# A two-helix minibinder for a VbhA domain protein

The target comes from the antitoxin VbhA domain-containing protein of Microbacterium sp. RURRCA19A: MTTVAPVTSLQSVPVVDDFQRRREDARSAFLEKARAMTSAAAAGDLDDLNLYEVIDRAAELDVVLDEWCGVEDEYERQRG

The starting binder has 71 residues: MSRAARKALGLRLDEAVALEVLVELVARFLRGYEYYKGRSPEGEKRLRKTFKAILRATIRERDRLAREIEA

Predicted structure:
């Protein structure tokens, strides 16, 4: 039952895959919101926004952009 | 024209322009991202960081203007 030489190379792959998934998710979240905004603007769906509503839309973008920037910065630090 | 009058005029113009500026900033980012992705990781990073700074500055300026309108 017991084996002598276990393989350990798989231990590091899950960590790298997690960063790659987090990077892709954060990027996609930002790009989806950004593209949705330009599409809605082109359709005239945003023409009636007041200044507070425009600020809210910009703040929503800032949240997802900041998350994406943070994941990328963390990834760069892990790579050394 | 007084400083207050110039501010009031700018605030009225800014309500209509605020959306246009935001949408244009986003559209310019999307075009730049499509250009740099797969070609220049450094270009992508620079674009991301620059857009973050501009977006935050825009939010702060618009928030300040909105509070002035209420006052």
């Amino acid at each position: 039952m017991t084996t002598v030489a276990p393989v350990t190379s798989l231990q590091s792959v899950p960590v790298v895959d997690d960063f790659q998934r987090r990077r892709e998710d954060a990027r996609s979240a930002f790009l989806e919101k950004a593209r949705a905004m330009t599409s809605a603007a082109a359709a005239g769906d945003l023409d009636d926004l007041n200044l507070y509503e425009v600020i809210d839309r910009a703040a929503e973008l800032d949240v997802v952009l900041d998350e994406w920037c943070g994941v990328e910065d963390e990834y760069e630090r892990q790579r050394g | 024209m007084s400083r207050a009058a110039r501010k009031a005029l700018g605030l009225r113009l800014d309500e209509a322009v605020a959306l246009e500026v935001l949408v244009e900033l986003v559209a310019r980012f999307l075009r730049g991202y499509e250009y740099y992705k797969g070609r220049s990781p450094e270009g992508e990073k620079r674009l991301r960081k620059t857009f973050k700074a501009i977006l935050r500055a825009t939010i702060r300026e618009r928030d300040r203007l909105a509070r002035e309108i209420e006052a």

The target site is mostly helical. Its nonpolar residues include F30, M37, L46, L51, V54, I55, L65 and W68, and an acidic edge runs through D62, D66, E72, D73 and E76.

All structures and outcomes here are computed predictions, untested by experiment. Each mutant carries swaps in the binder and is compared with the incumbent, the best design so far.

## 1. L55V+L65A

In helix 2, L55 rests against target A58, L61 and D62, while the binder's L65 grazes target L51. The mutant's predicted affinity is lower than the incumbent's. V55 keeps only target D62, and A65 still grazes target L51, so lost packing at 55 is the likelier cause.

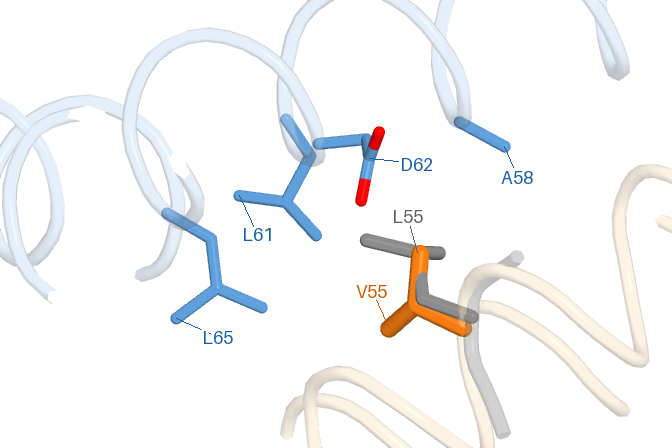
L55V beside target A58, L61, D62 and L65, with the old side chain gray, the new one orange and target residues blue. Each close-up shows one of several predicted models, with close polar atoms joined by dashes; the text goes by what most predictions agree on, which may be fewer bonds.

## 2. L30W

L30, in helix 1, lies against target A34 and R35. The swap is predicted to make binding far worse. W30 adds target L31, but binder E34 loses its salt bridge to target R35, suggesting that the bulky ring disturbs its neighbors.

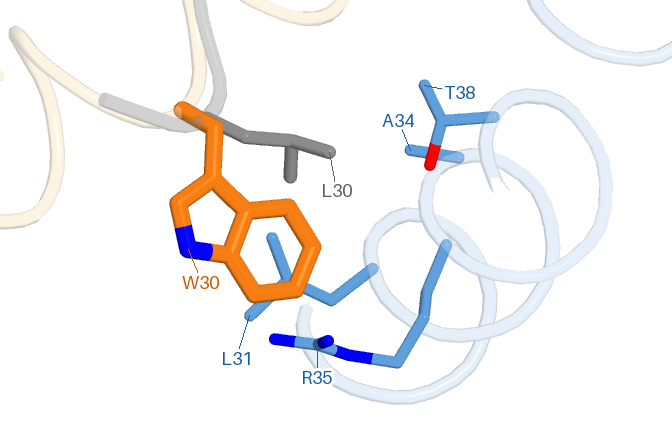
L30W with target L31, A34, R35 and T38.

## 3. A18Q+K45F

A18 in helix 1 brushes target L51 and V54, and K45 in helix 2 forms a salt bridge with target E76. Placed in the incumbent, the pair sharply weakens modelled binding. Neither new residue holds a steady contact, and the binder shifts position. Either swap could be responsible.

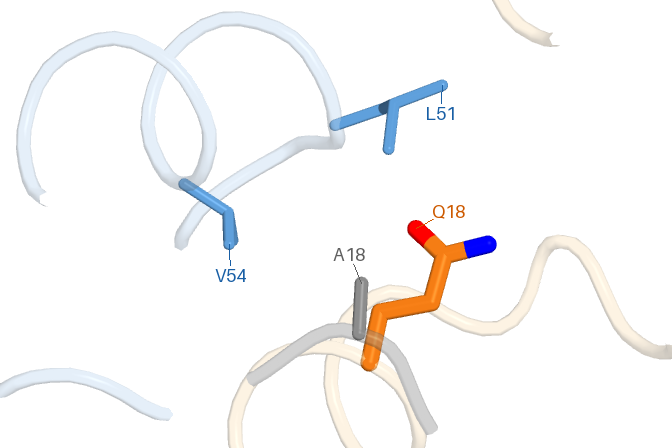
A18Q with target L51 and V54.

## 4. L22A+F51W

L22 in helix 1 contacts target M37 and A58, while F51 in helix 2 meets target F30 and L65. The computed outcome is a steep decline in binding. No reliable bound arrangement emerges, so contacts cannot explain it, though disruption of the nonpolar center is plausible.

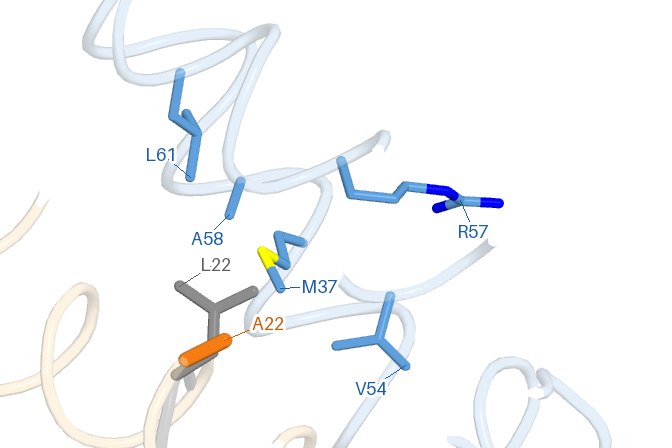
L22A with target M37, V54, R57, A58 and L61.

## 5. E70V

E70, at the end of helix 2, touches and hydrogen-bonds to target Y52. Predicted affinity is about the same, and the incumbent stays. Both V70 and binder A66 lose touch with target Y52, so these contacts appear dispensable.

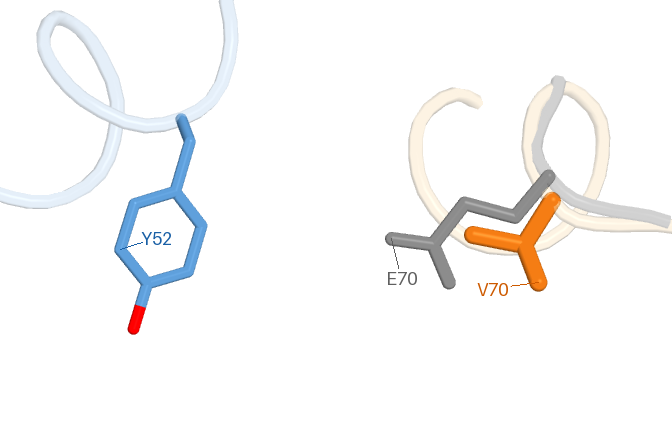
E70V with target Y52.

## 6. E15G

E15, in helix 1, leans on target L51. The swap makes the design bind better in the prediction, and this mutant becomes the incumbent. G15 only skims the target, but binder L11 gains a backbone-to-backbone hydrogen bond with target L51 and meets target Y52, while binder D14 reaches target L51. Removing the side chain probably lets the helix settle closer.

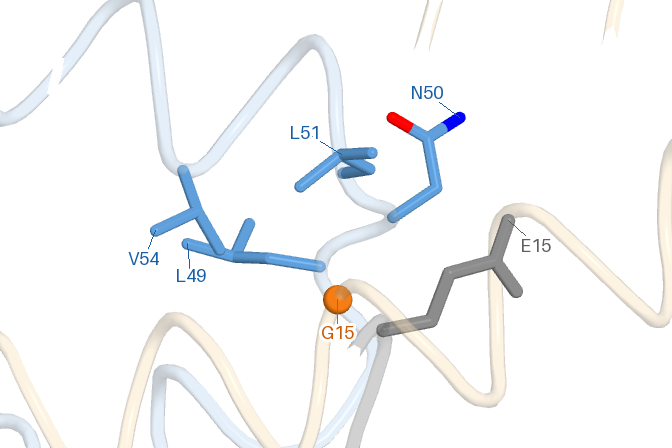
E15G with target L49, N50, L51 and V54.

## 7. L19V+D63E

L19 in helix 1 contacts target L46, and D63 in helix 2 scarcely reaches target I55. Together the swaps shift predicted binding favorably, and both are carried forward. V19 touches target L46 and V54, and E63 rests on target I55, though binder D14 loosens from target L51. Glutamate's extra reach may help, but neither swap is tested alone.

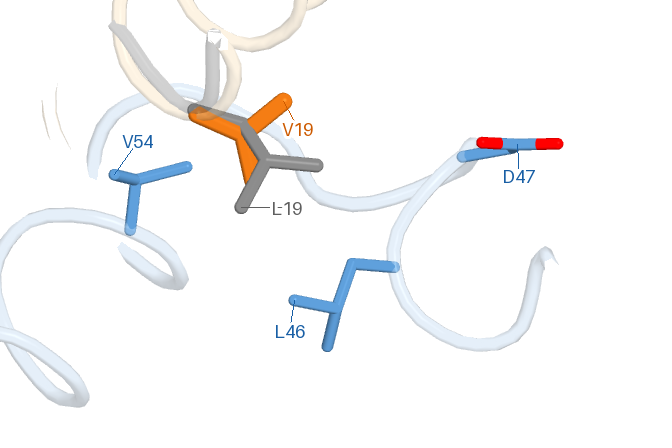
L19V with target L46, D47 and V54.

## 8. R12Q+Y33F+L55K

In helix 1, R12 skims the target's D48–N50 loop and Y33 contacts target R27, L31 and W68. L55 meets target L61 and D62. The outcome is a large decline in predicted binding.

Q12 hydrogen-bonds to the target D48 backbone, and F33 loses target R27. K55 forms a salt bridge with target D62 as binder R56 loses its own. Competition for that acid may contribute.

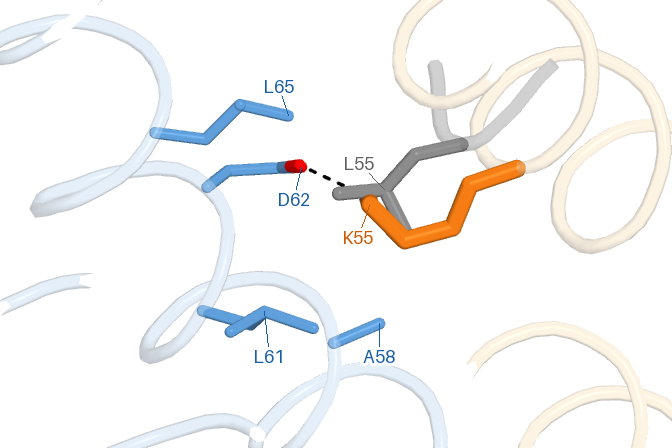
L55K with target A58, L61, D62 and L65.

## 9. R56K+E63K

In helix 2, R56 pairs with target D62 and D66, and E63 lies on target I55. Computed affinity is essentially level, so the incumbent remains. The lysines preserve these contacts, suggesting that either basic residue suits 56 and that the sign of the charge at 63 matters little.

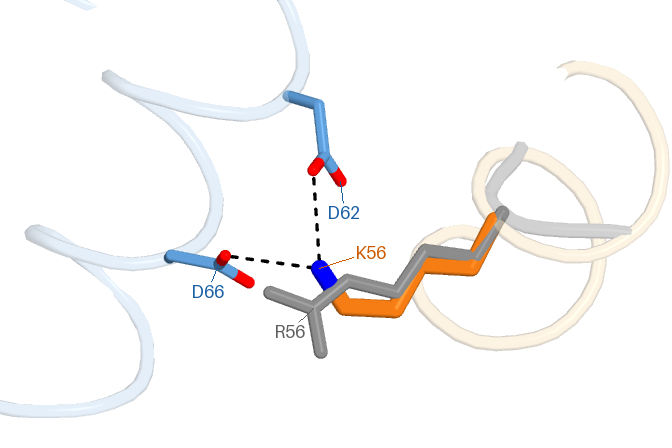
R56K with target D62 and D66.

## 10. R12Y+V19L+R62W

R12 brushes the target loop, V19 touches target L46 and V54, and R62 in helix 2 contacts target L51 and I55. The mutant is expected to bind much as before and is not kept. Y12 meets target D48, L19 loses target V54, and W62 gains it. Small gains and losses may cancel.

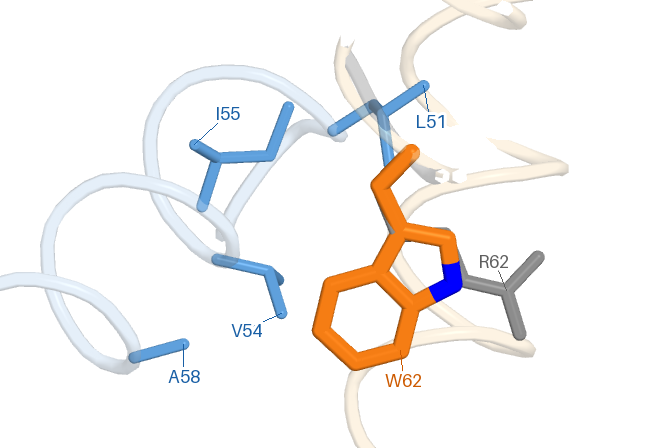
R62W with target L51, V54, I55 and A58.

## 11. L11F+K45R+I59R

L11 holds target L51 and Y52, K45 pairs with target E76, and I59 in helix 2 covers target A58. In the incumbent, these swaps greatly weaken predicted binding.

F11 loses its contacts, including the backbone hydrogen bond, while R45 keeps its salt bridge. R59 pairs with target D62, which binder R56 gives up. The changes at 11 and 59 are thus the likelier causes.

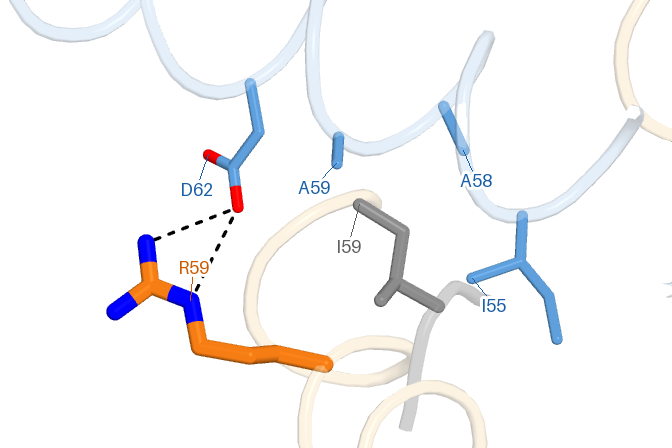
I59R with target I55, A58, A59 and D62.

## 12. R12K+V23A+Y33F

R12 grazes the target loop, V23 in helix 1 sits on target A41, and Y33 meets target R27, L31 and W68. The modelled outcome is little change, and the incumbent stands. K12 hydrogen-bonds to the target D48 backbone, A23 makes only slight contact, and F33 retains the tyrosine's partners. The hydroxyl at 33 seems unnecessary.

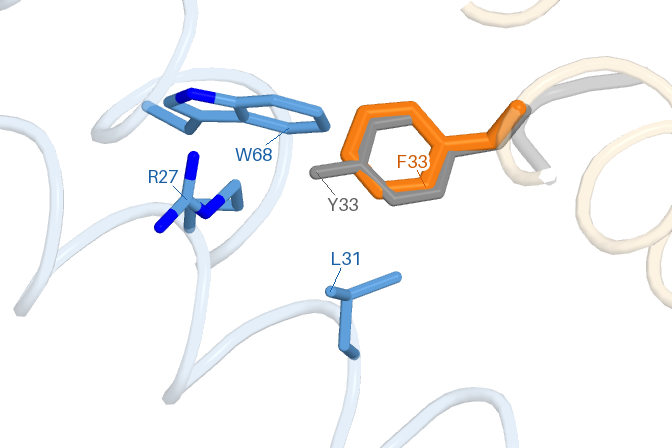
Y33F with target R27, L31 and W68.

## 13. F51W

F51 nestles among target F30, L61 and L65. With this swap alone, predicted affinity falls below the incumbent's. W51 keeps target F30 and L65 but loses L61, so the larger ring probably fits less well.

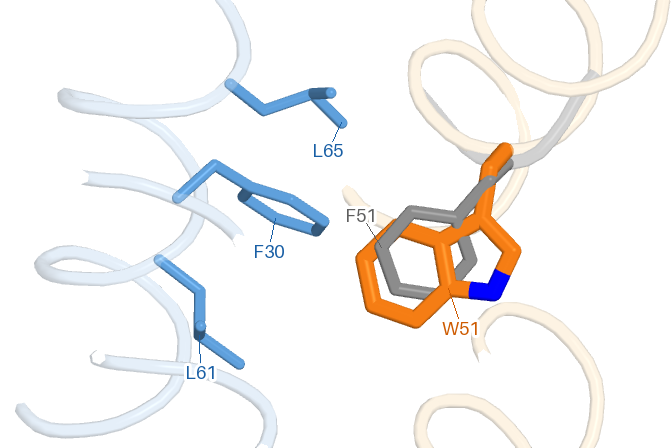
F51W with target F30, L61 and L65.

## 14. R12E+G15D

R12 lightly touches target D48–N50, and G15 skims target L49–L51 and V54. The swaps make modelled binding far worse. E12 has no steady partner, while D15 contacts target N50 and L51 and hydrogen-bonds to the latter's backbone. These gains do not explain the decline, which may reflect crowding at 15 or repulsion from target D48.

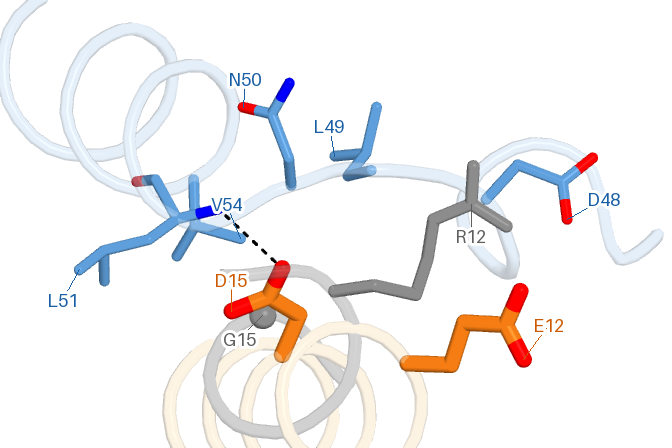
R12E+G15D with target D48, L49, N50, L51 and V54.

## 15. R48Y+F51Y

R48, in helix 2, lies along target W68, C69 and E72, and F51 contacts target F30, L61 and L65. The pair shifts computed binding unfavorably. Y48 keeps the same partners, but Y51 merely brushes target L65. A hydroxyl probably suits that nonpolar patch poorly.

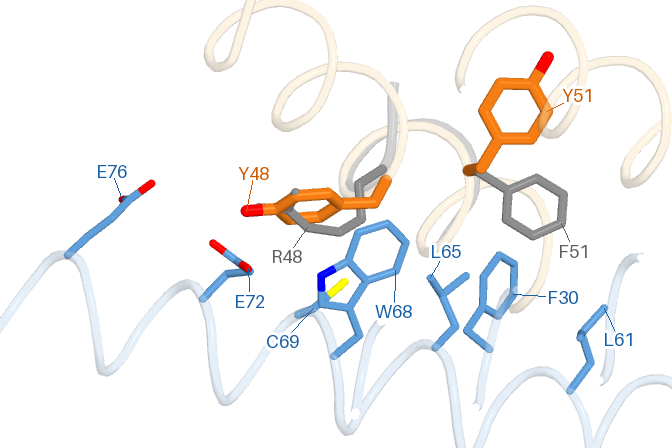
R48Y+F51Y with target F30, L61, L65, W68, C69 and E72.

## 16. L11A+L22P+R48L

L11 engages target L51 and Y52, L22 meets target M37 and A58, and R48 contacts target W68, C69 and E72. The predicted outcome is a severe decline. A11 loses its hold, P22 touches target V54 instead, and L48 trades target E72 for L65. Proline may also distort helix 1, though the effects cannot be separated.

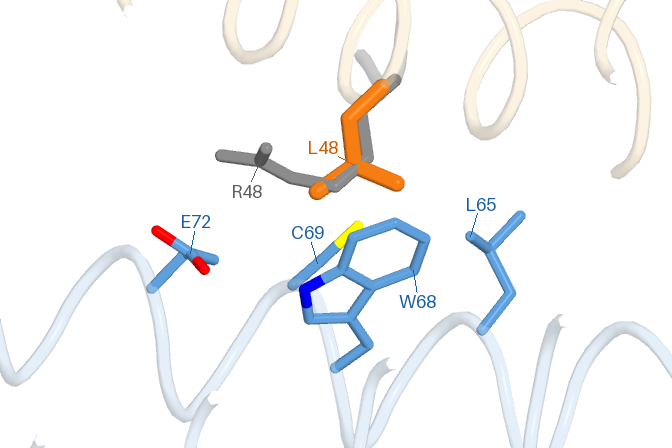
R48L with target L65, W68, C69 and E72.

## 17. D14V+V19L+R62M

D14 grazes target L51, V19 contacts target L46 and V54, and R62 lies on target L51 and I55. Predicted affinity is higher, and this mutant becomes the incumbent.

V14 settles against target L51, and M62 spans target L51, V54 and I55, while the restored L19 keeps only target L46. Replacing charged groups with nonpolar ones plausibly suits this hydrophobic patch, but no single swap can take the credit.

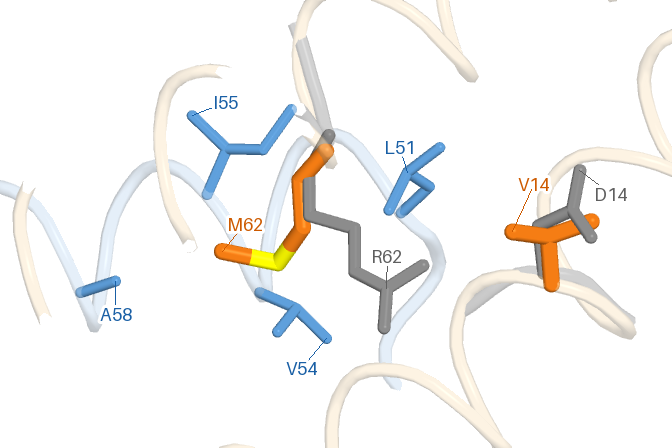
D14V+R62M with target L51, V54, I55 and A58.

## 18. Y33W

Y33 rests against target R27, L31 and W68. The swap is predicted to make no real difference to binding and is not retained. W33 has the same partners, suggesting room for aromatic rings of different sizes.

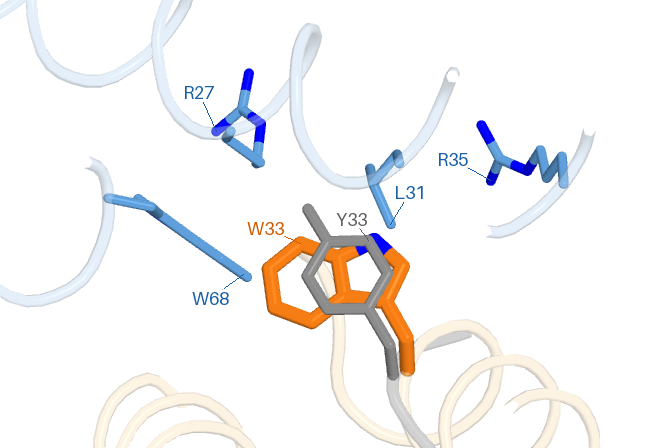
Y33W with target R27, L31, R35 and W68.

## 19. A27E+R31E

In binder helix 1, A27 just reaches target T38, and R31 has no steady target contact. The pair leaves modelled binding about where it was, and the incumbent stays. E27 meets target T38 as binder V23 loses it, perhaps an even exchange. E31 remains without a partner.

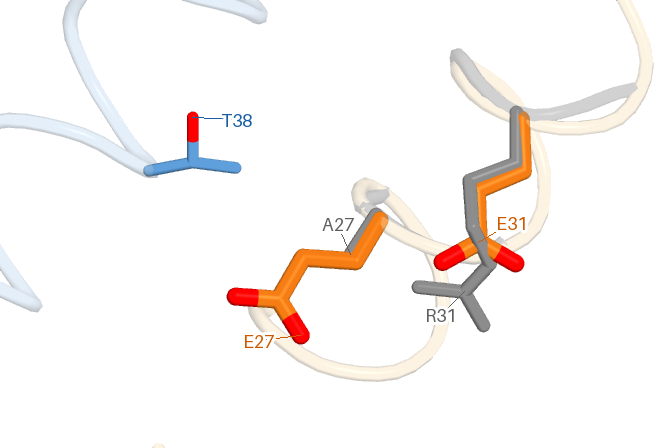
A27E+R31E with target T38.

## The resulting design

Mutant 17 is the best overall, with predicted binding far better than the start's. It carries D14V+E15G+R62M+D63E, with position 19 back at leucine.

Its sequence is: MSRAARKALGLRLVGAVALEVLVELVARFLRGYEYYKGRSPEGEKRLRKTFKAILRATIREMERLAREIEA

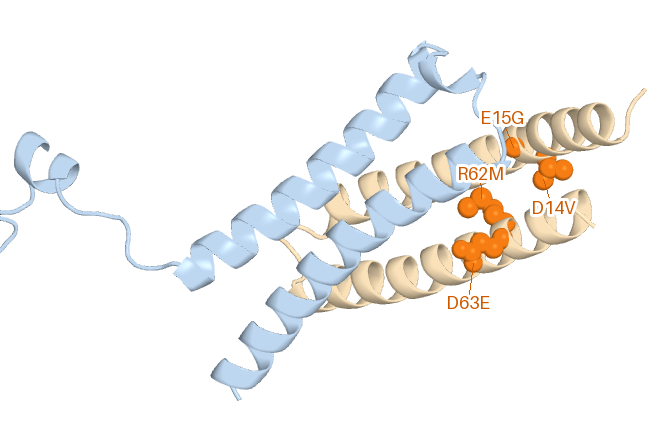
The final complex, with the target pale blue, the binder pale orange and side chains that differ from the start as orange spheres.

## What this target wants

The predictions favor a nonpolar binder face built from L19, L22, V26, F29 and L30 in helix 1 and F51, L55 and I59 in helix 2. Fit seems to matter more than bulk: leucine outranks tryptophan at 30, and phenylalanine does so at 51, whereas 33 accepts several aromatic rings.

Around target L51, they favor glycine at binder position 15, the backbone hydrogen bond from L11, and the nonpolar V14 and M62 taken together, with a side chain at 63 long enough to reach target I55. Along the target's acidic edge, they retain salt bridges from binder K45, K49, K52 and R56.

Besides tryptophan at 30 or 51, the predictions disfavor combinations that shorten L22 or L55, put proline at 22 or tyrosine at 51, replace L11, add positive charge at 55 or 59, or place acids at 12 and 15. A18Q+K45F also fares poorly. Because those swaps come in groups, their individual costs remain uncertain.